# Exploring a minibinder's interface with LpqN

Our target was the lipoprotein LpqN from Nocardioides.

Target sequence: MTTTRRARVTGVATALLVAASMLSGCGGNDAVADPPASSGSSPSGSSPASPSPSVEPASGGLLDTATASVNAPQGWPVTTLVKNQTVDAVPDNGLSVVGLSVISAFGAKPSLQQMARLDIRTGSYTHGQVMPETQLAGEPAFHVHGMATIGTTYDAYGLEHDGYVVTVVFKLHNTLRNPQEIIDSVLATVQLK

Starting minibinder: QDPGLSLTAAELLARLVRQLRRMAESPELSEERRRQAREELRTFEAKFGRPIAEFIRSERRRR

The predicted pose of the binder on its target:
């Protein structure tokens, strides 16, 4: 009956970070690393404060589709541009965006590299590079990086899920102080349906 | 205050349209699947047509 072999982020099975101090996973000052099971990793968490904070998961509105969802940074208004295919979140100054894009693969089974190259060919950015493979919701995913308009970088993360290519797109203007933290916090909330 | 006209929204929609076009021309798809992609593309273009087309053209100006 347990259908999900690979629950995504097991450490947050109940949306908690620190299992111990908080079965909800925000246990005071630590994050849960692996399935606590065999890991013996005490929920003492990763970062008592100084450096490696648990990446605080993004707490803004939900970018939602039938195939996947992701939370925006807090305070970024969310707009559904195309139901079940394109949703974005844009901060008040309008200079940055987080987008969730879902498109049918129409029966193809593209590799991560094929999907990354497709993004480079179709995105509105230059100097696209395929970056090292990463993960979304615990599954292997591509990462591409490039240069958008002046002062704005482009990053996209994606994979194929259930016949759809799912991509999370970041165009982050240099007025944001911690763009990598924004990326990490948003990606931590990705759910594949 | 115009989300539909924002540059960021147009960029995401143009990316989607370009990806649909590549699927519609993909030799790896069966003819039936290419037709489905073309039909989906036409539905998008009917809803969003000019703003997306204008954005795509303006992007090309960079060249």
């Amino acid at each position: 009956m347990t259908t999900t072999r690979r629950a995504r982020v097991t450490g947050v099975a109940t949306a908690l970070l620190v299992a111990a101090s908080m079965l909800s996973g925000c246990g005071g000052n630590d994050a849960v690393a692996d399935p606590p099971a065999s890991s013996g990793s005490s929920p003492s968490g990763s970062s008592p404060a100084s450096p490696s904070p648990s990446v605080e998961p993004a707490s803004g509105g939900l970018l939602d589709t039938a195939t996947a969802s992701v939370n925006a940074p807090q305070g970024w208004p969310v707009t559904t541009l195309v139901k079940n295919q394109t949703v974005d979140a844009v901060p008040d100054n309008g200079l940055s965006v987080v987008g969730l894009s879902v498109i049918s693969a129409f029966g193809a089974k593209p590799s991560l590299q094929q999907m990354a190259r497709l993004d480079i060919r179709t995105g509105s950015y230059t100097h696209g590079q395929v970056m090292p493979e990463t993960q979304l919701a615990g599954e292997p995913a591509f990462h591409v990086h490039g240069m958008a308009t002046i002062g704005t970088t482009y990053d996209a993360y994606g994979l194929e899920h259930d016949g759809y290519v799912v991509t999370v797109v970041f165009k982050l203007h240099n007025t944001l102080r911690n763009p990598q933290e924004i990326i990490d916090s948003v990606l931590a909330t990705v759910q594949l349906k | 205050q115009d989300p539909g006209l924002s540059l960021t929204a147009a960029e995401l929609l143009a990316r989607l349209v370009r990806q649909l076009r590549r699927m519609a021309e993909s030799p790896e798809l069966s003819e039936e699947r290419r037709r489905q992609a073309r039909e989906e593309l036409r539905t998008f273009e009917a809803k969003f047509g000019r703003p997306i087309a204008e954005f795509i053209r303006s992007e090309r100006r960079r060249r």

All structures and shifts in binding described here came from computation, with nothing measured at the bench.

## 1. L16D

We began in the binder's first helix with L16D, replacing a leucine that rested on target I103. Predicted affinity rose, and this design became the parent sequence. The aspartate kept that contact and added hydrogen bonds to target T86 and S101. Those two hydroxyls probably welcomed a partner that leucine could not provide.

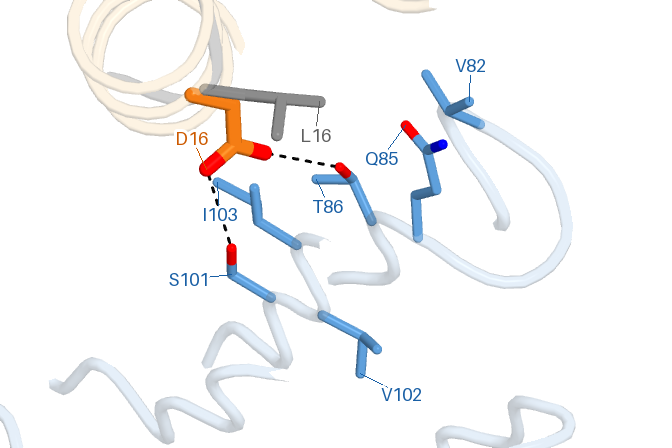
L16D near target T86, S101 and I103, with the old side chain gray, the new one orange and target residues blue. Throughout, dashed lines are the polar contacts of just the one model drawn; the text follows the consensus of the predictions, so the two can differ.

## 2. L5Y, L20F and R33M

Binder L5, in a loop, grazed target L81. First-helix L20 met target I103 and F106, and second-helix R33 also touched F106. Together, L5Y, L20F and R33M were predicted to be highly damaging, and were dropped. Although Y5 reached target V90 and M33 added G107, F20 lost I103, and binder E40 lost its hydrogen bond to target Q85. Perhaps the ring fitted poorly at position 20, but no replacement was tested alone.

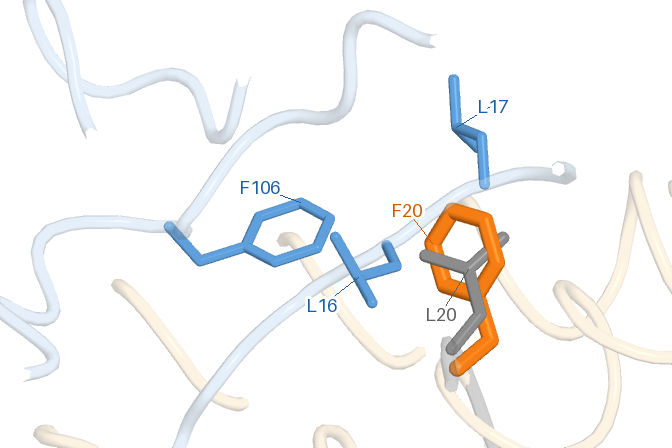
L20F, with the old binder overlaid on the new pose, beside the target's L16, L17 and F106.

## 3. T8V, L12M and A14E

Along the first helix, T8V, L12M and A14E changed residues that touched target V97, lay against T86 and V169, and brushed S124, respectively. Predicted affinity held about steady, so the parent sequence stayed. V8 added target V90, M12 traded T86 for G99, and E14 hydrogen-bonded to S124. Binder R18 and E59 lost their own bonds to that serine, possibly cancelling any gain.

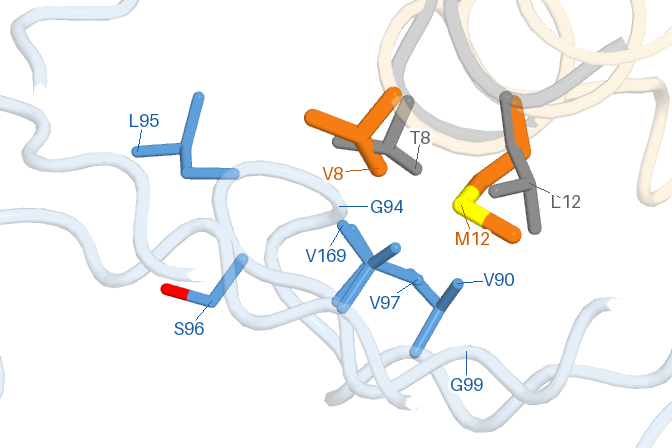
L12M and T8V with target V90, V97, G99 and V169.

## 4. R22Y and M23F

Farther along that helix, R22Y replaced an arginine close to target R121, and M23F a methionine against target F106. The pair was predicted to boost binding and was carried forward. Both rings packed against target L118, with F23 also contacting A105 and F106. Relief of charge repulsion and fuller coverage of this hydrophobic patch were both plausible reasons.

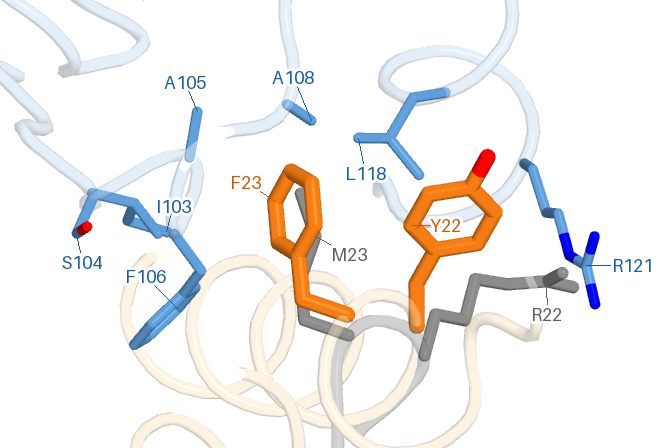
R22Y and M23F among target A105, F106, L118 and R121.

## 5. E11A and Q36E

First-helix E11 touched target S124 and formed a salt bridge with K171, while second-helix Q36 leaned on target F106. What did E11A and Q36E do? They were predicted to be tolerated, with no clear gain, and were not kept. Alanine gave up the salt bridge, whereas E36 still met F106. The bridge seemed dispensable here, though a new contact between binder F55 and target S124 may have compensated.

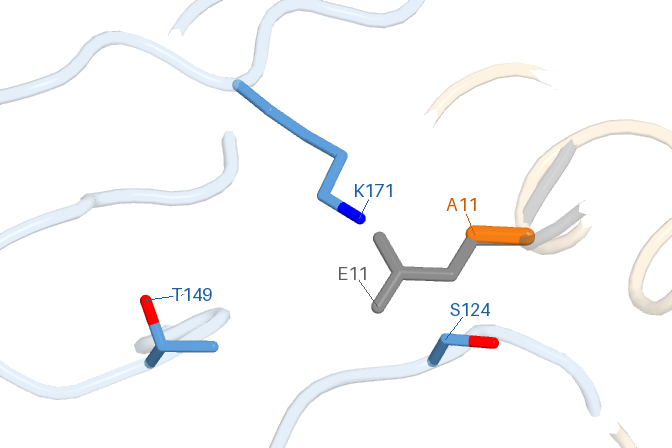
E11A beside target S124 and K171.

## 6. R33H, E40N and F44I

In the second helix, R33H and E40N replaced two neighbours of target F106, and F44I a ring resting on target V82. This combination was predicted to be advantageous and became the parent sequence. H33 hydrogen-bonded to the backbone of target F106, and N40 to Q85, while I44 made only glancing contact. Binder F48 shifted from target V82 to L81. The new bonds or the repacking may have helped, but this design could not separate them.

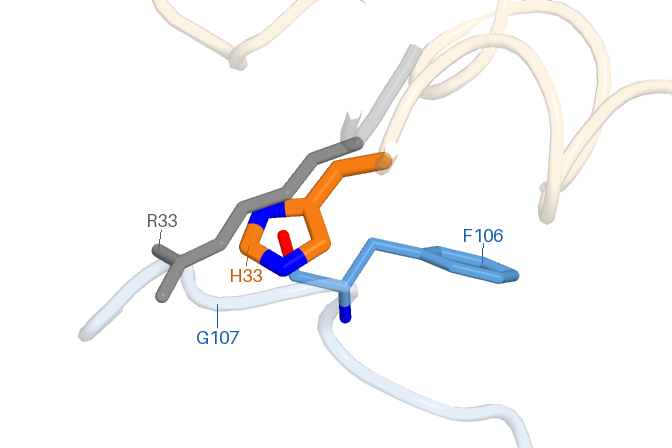
R33H next to target F106 and G107.

## 7. R15H, I44Q and R63M

First-helix R15 formed a salt bridge with target D119 and hydrogen bonds with S101 and T167. Binder I44 skimmed target V82 and Q85, and terminal R63 skimmed the target loop around Y125. With R15H, I44Q and R63M, predicted affinity fell, and the parent sequence stood.

H15 bonded to target T122 and the D119 backbone but lost arginine's polar network, plausibly because histidine is shorter and mostly neutral. Q44 took over the bond to target Q85 from binder N40, and M63 made no lasting contact; either could also have contributed.

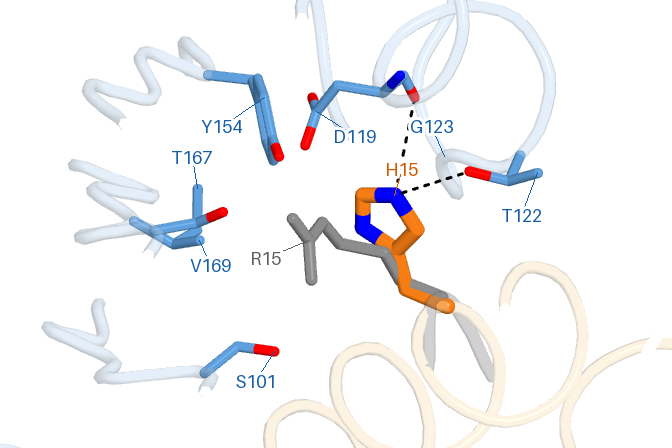
R15H with target S101, D119, T122 and T167.

## 8. L12Q

Next came L12Q alone, at a first-helix leucine lying against target D88, G99 and V169. It was expected neither to help nor to hurt, and was set aside. Glutamine touched target T86 instead. This partly polar surface apparently accommodated either kind of side chain.

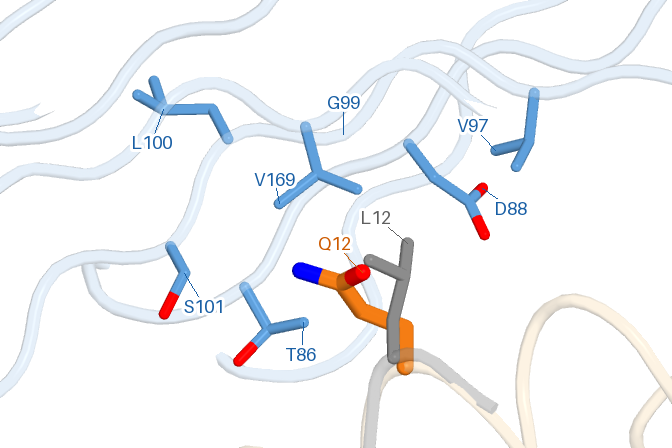
L12Q with target T86, D88, G99 and V169.

## 9. R15K

R15K revisited the binder arginine that linked target D119, S101 and T167. Predicted binding hardly moved, and arginine stayed. Lysine lost both hydrogen bonds but preserved the salt bridge to D119. Set beside the histidine design, this suggested that positive charge mattered more than those bonds.

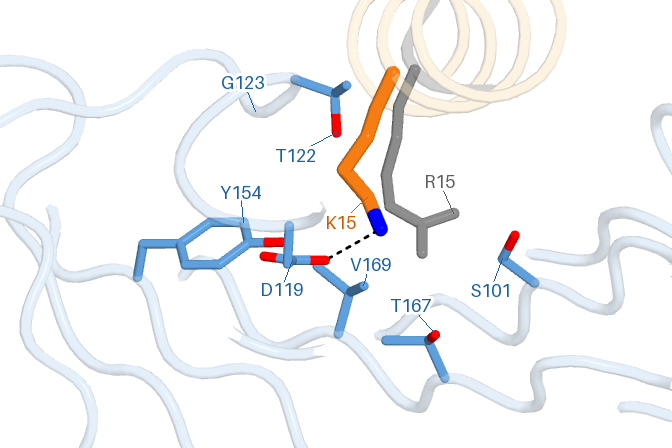
R15K near target S101, D119 and T167.

## 10. H33R

H33R restored the original second-helix residue, where histidine had packed against target F106 and bonded to its backbone. The reversal was predicted to be tolerated, and the parent sequence kept histidine. Arginine retained the packing without the bond, so the gain in design 6 probably came mainly from E40N, F44I or both.

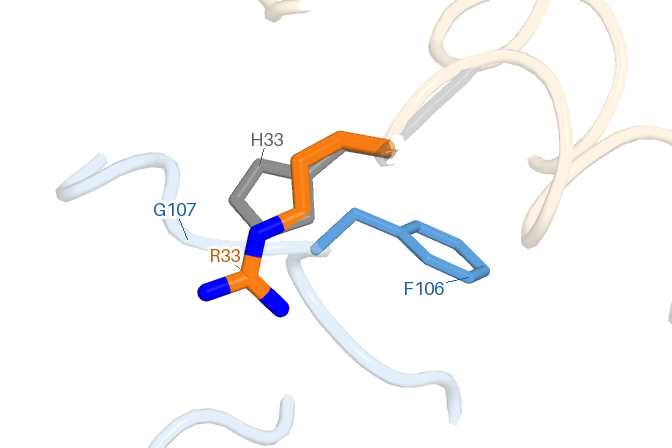
H33R next to target F106 and G107.

## 11. A9L and R63E

A9L enlarged a first-helix residue facing target L81, while R63E reversed the charge of the binder's last residue, which brushed target G123, Y125 and T126. The pair was expected to hurt and was discarded. L9 still touched target L81, and E63 found no stable partner. These small contact changes did not explain the decline.

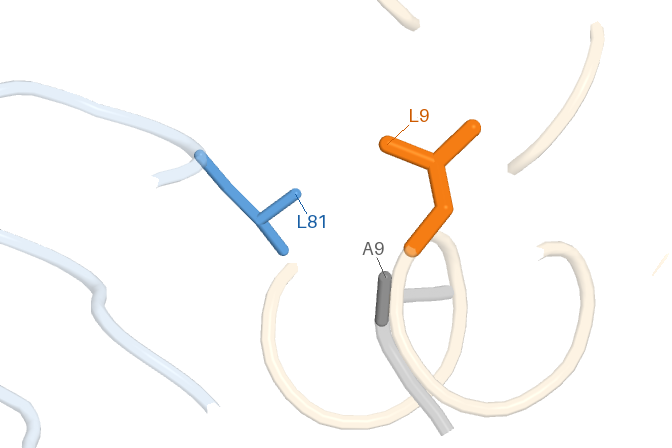
A9L beside target L81, with the old binder overlaid on the new pose.

## 12. L29K and F55L

L29, in the loop between the binder's helices, nestled against target F106 and A108, and second-helix F55 lay on target S124. Predicted affinity fell sharply with L29K and F55L, leaving the parent sequence in place. Neither new side chain stayed in contact with the target. Lysine probably suited the nonpolar patch poorly, and leucine may have lacked the ring's reach.

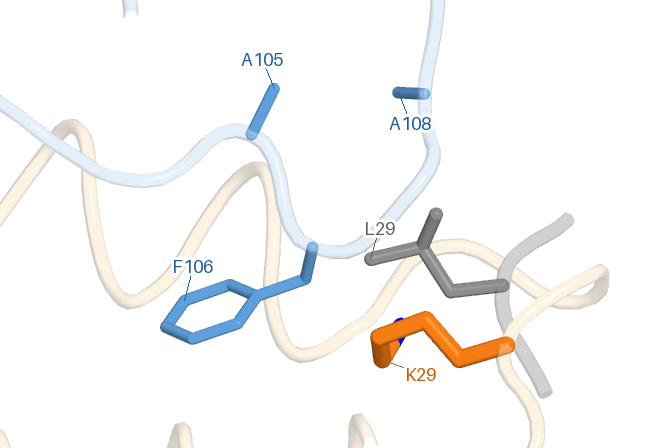
L29K with target A105, F106 and A108.

## 13. E11Q, A37G and E59V

E11Q altered the binder's salt-bridge partner for target K171. In the second helix, A37G replaced an alanine against target F106, and E59V a glutamate bonded to target S124. The trio was predicted to diminish binding greatly and was dropped.

Q11 still hydrogen-bonded to target K171, but G37 only grazed F106, and target S124 lost its bonds from binder positions 18 and 59. Since the design containing E11A had been tolerated, the other two replacements were likelier causes; glycine also tends to destabilize helices.

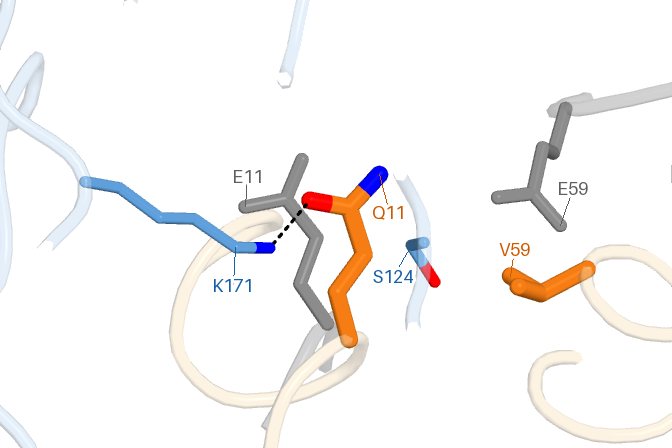
E11Q and E59V with target S124 and K171.

## 14. L29F

L29F put a ring in place of the binder's loop leucine, which touched target F106 and A108. Predicted affinity fell, so leucine remained. F29 kept target A108 but lost F106, and binder Y22 lost target R121. Hydrophobicity alone seemed insufficient here, with leucine's shape probably fitting better.

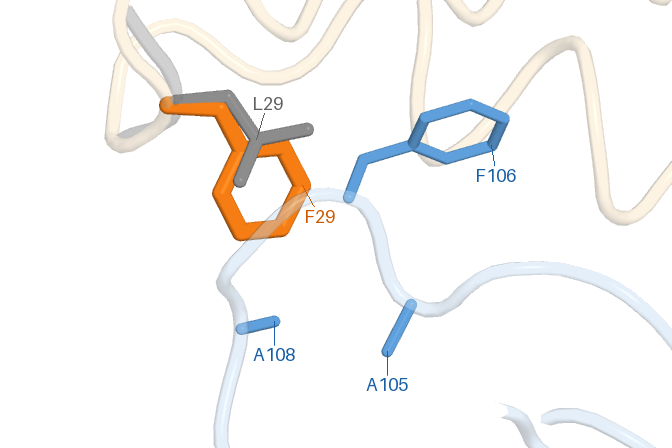
L29F near target A105, F106 and A108.

## 15. E11I, R18K and A37T

E11I and R18K changed first-helix residues that paired with target K171 and hydrogen-bonded to T122 and S124, respectively. A37T enlarged the alanine against target F106. This design was expected to hurt severely and was not kept.

I11 lost the salt bridge, and K18 lost the bond to target S124. T37 still touched target F106, but binder L20 no longer did. Threonine may have crowded the packing around that ring, although its effect was not isolated.

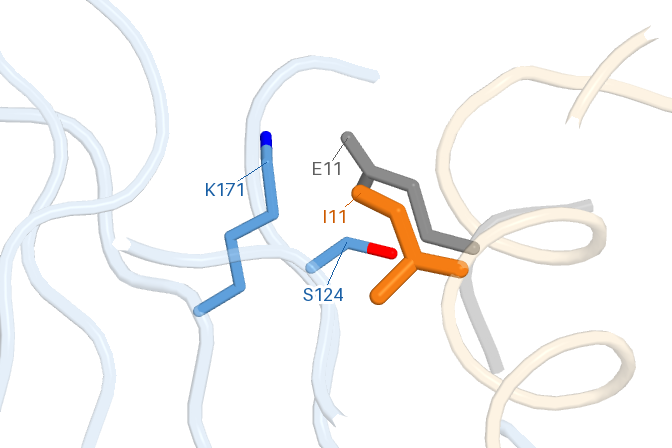
E11I beside target S124 and K171.

## What the predictions favored

The best overall was design 6, carrying L16D, R22Y, M23F, R33H, E40N and F44I, with predicted binding far better than at the start.

Final sequence: QDPGLSLTAAELLARDVRQLRYFAESPELSEEHRRQARENLRTIEAKFGRPIAEFIRSERRRR

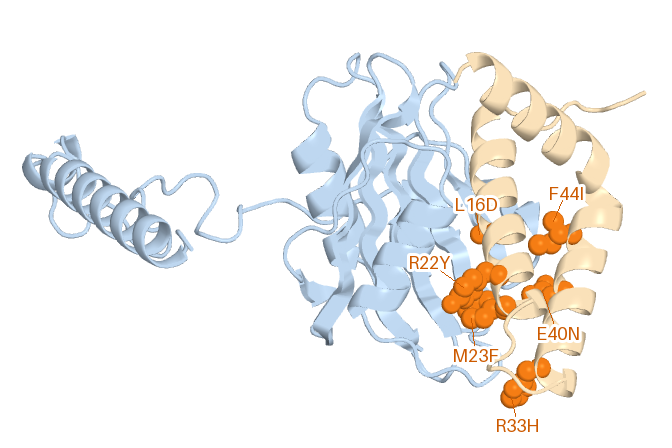
The final complex, with the target pale blue, the binder pale orange and side chains that differ from the start as orange spheres.

So what did LpqN want from a binder? Along the first helix, the predictions favored aspartate at 16 for target T86 and S101, and arginine or lysine at 15 for target D119. Binder positions 11 and 12 appeared more forgiving.

Around target F106 and L118, they favored close hydrophobic packing: aromatics at 22 and 23, tested as a pair, leucine at 29, and probably leucine at 20 and alanine at 37. Asparagine at 40, bonded to target Q85, was favored in combination with isoleucine at 44.

The clearest thing to avoid was phenylalanine at 29. Combined replacements also argued, less directly, against lysine there, against resizing alanine 37 or removing the charge at 15, and against stripping target S124 of its contacts with binder R18, F55 and E59 without supplying another partner.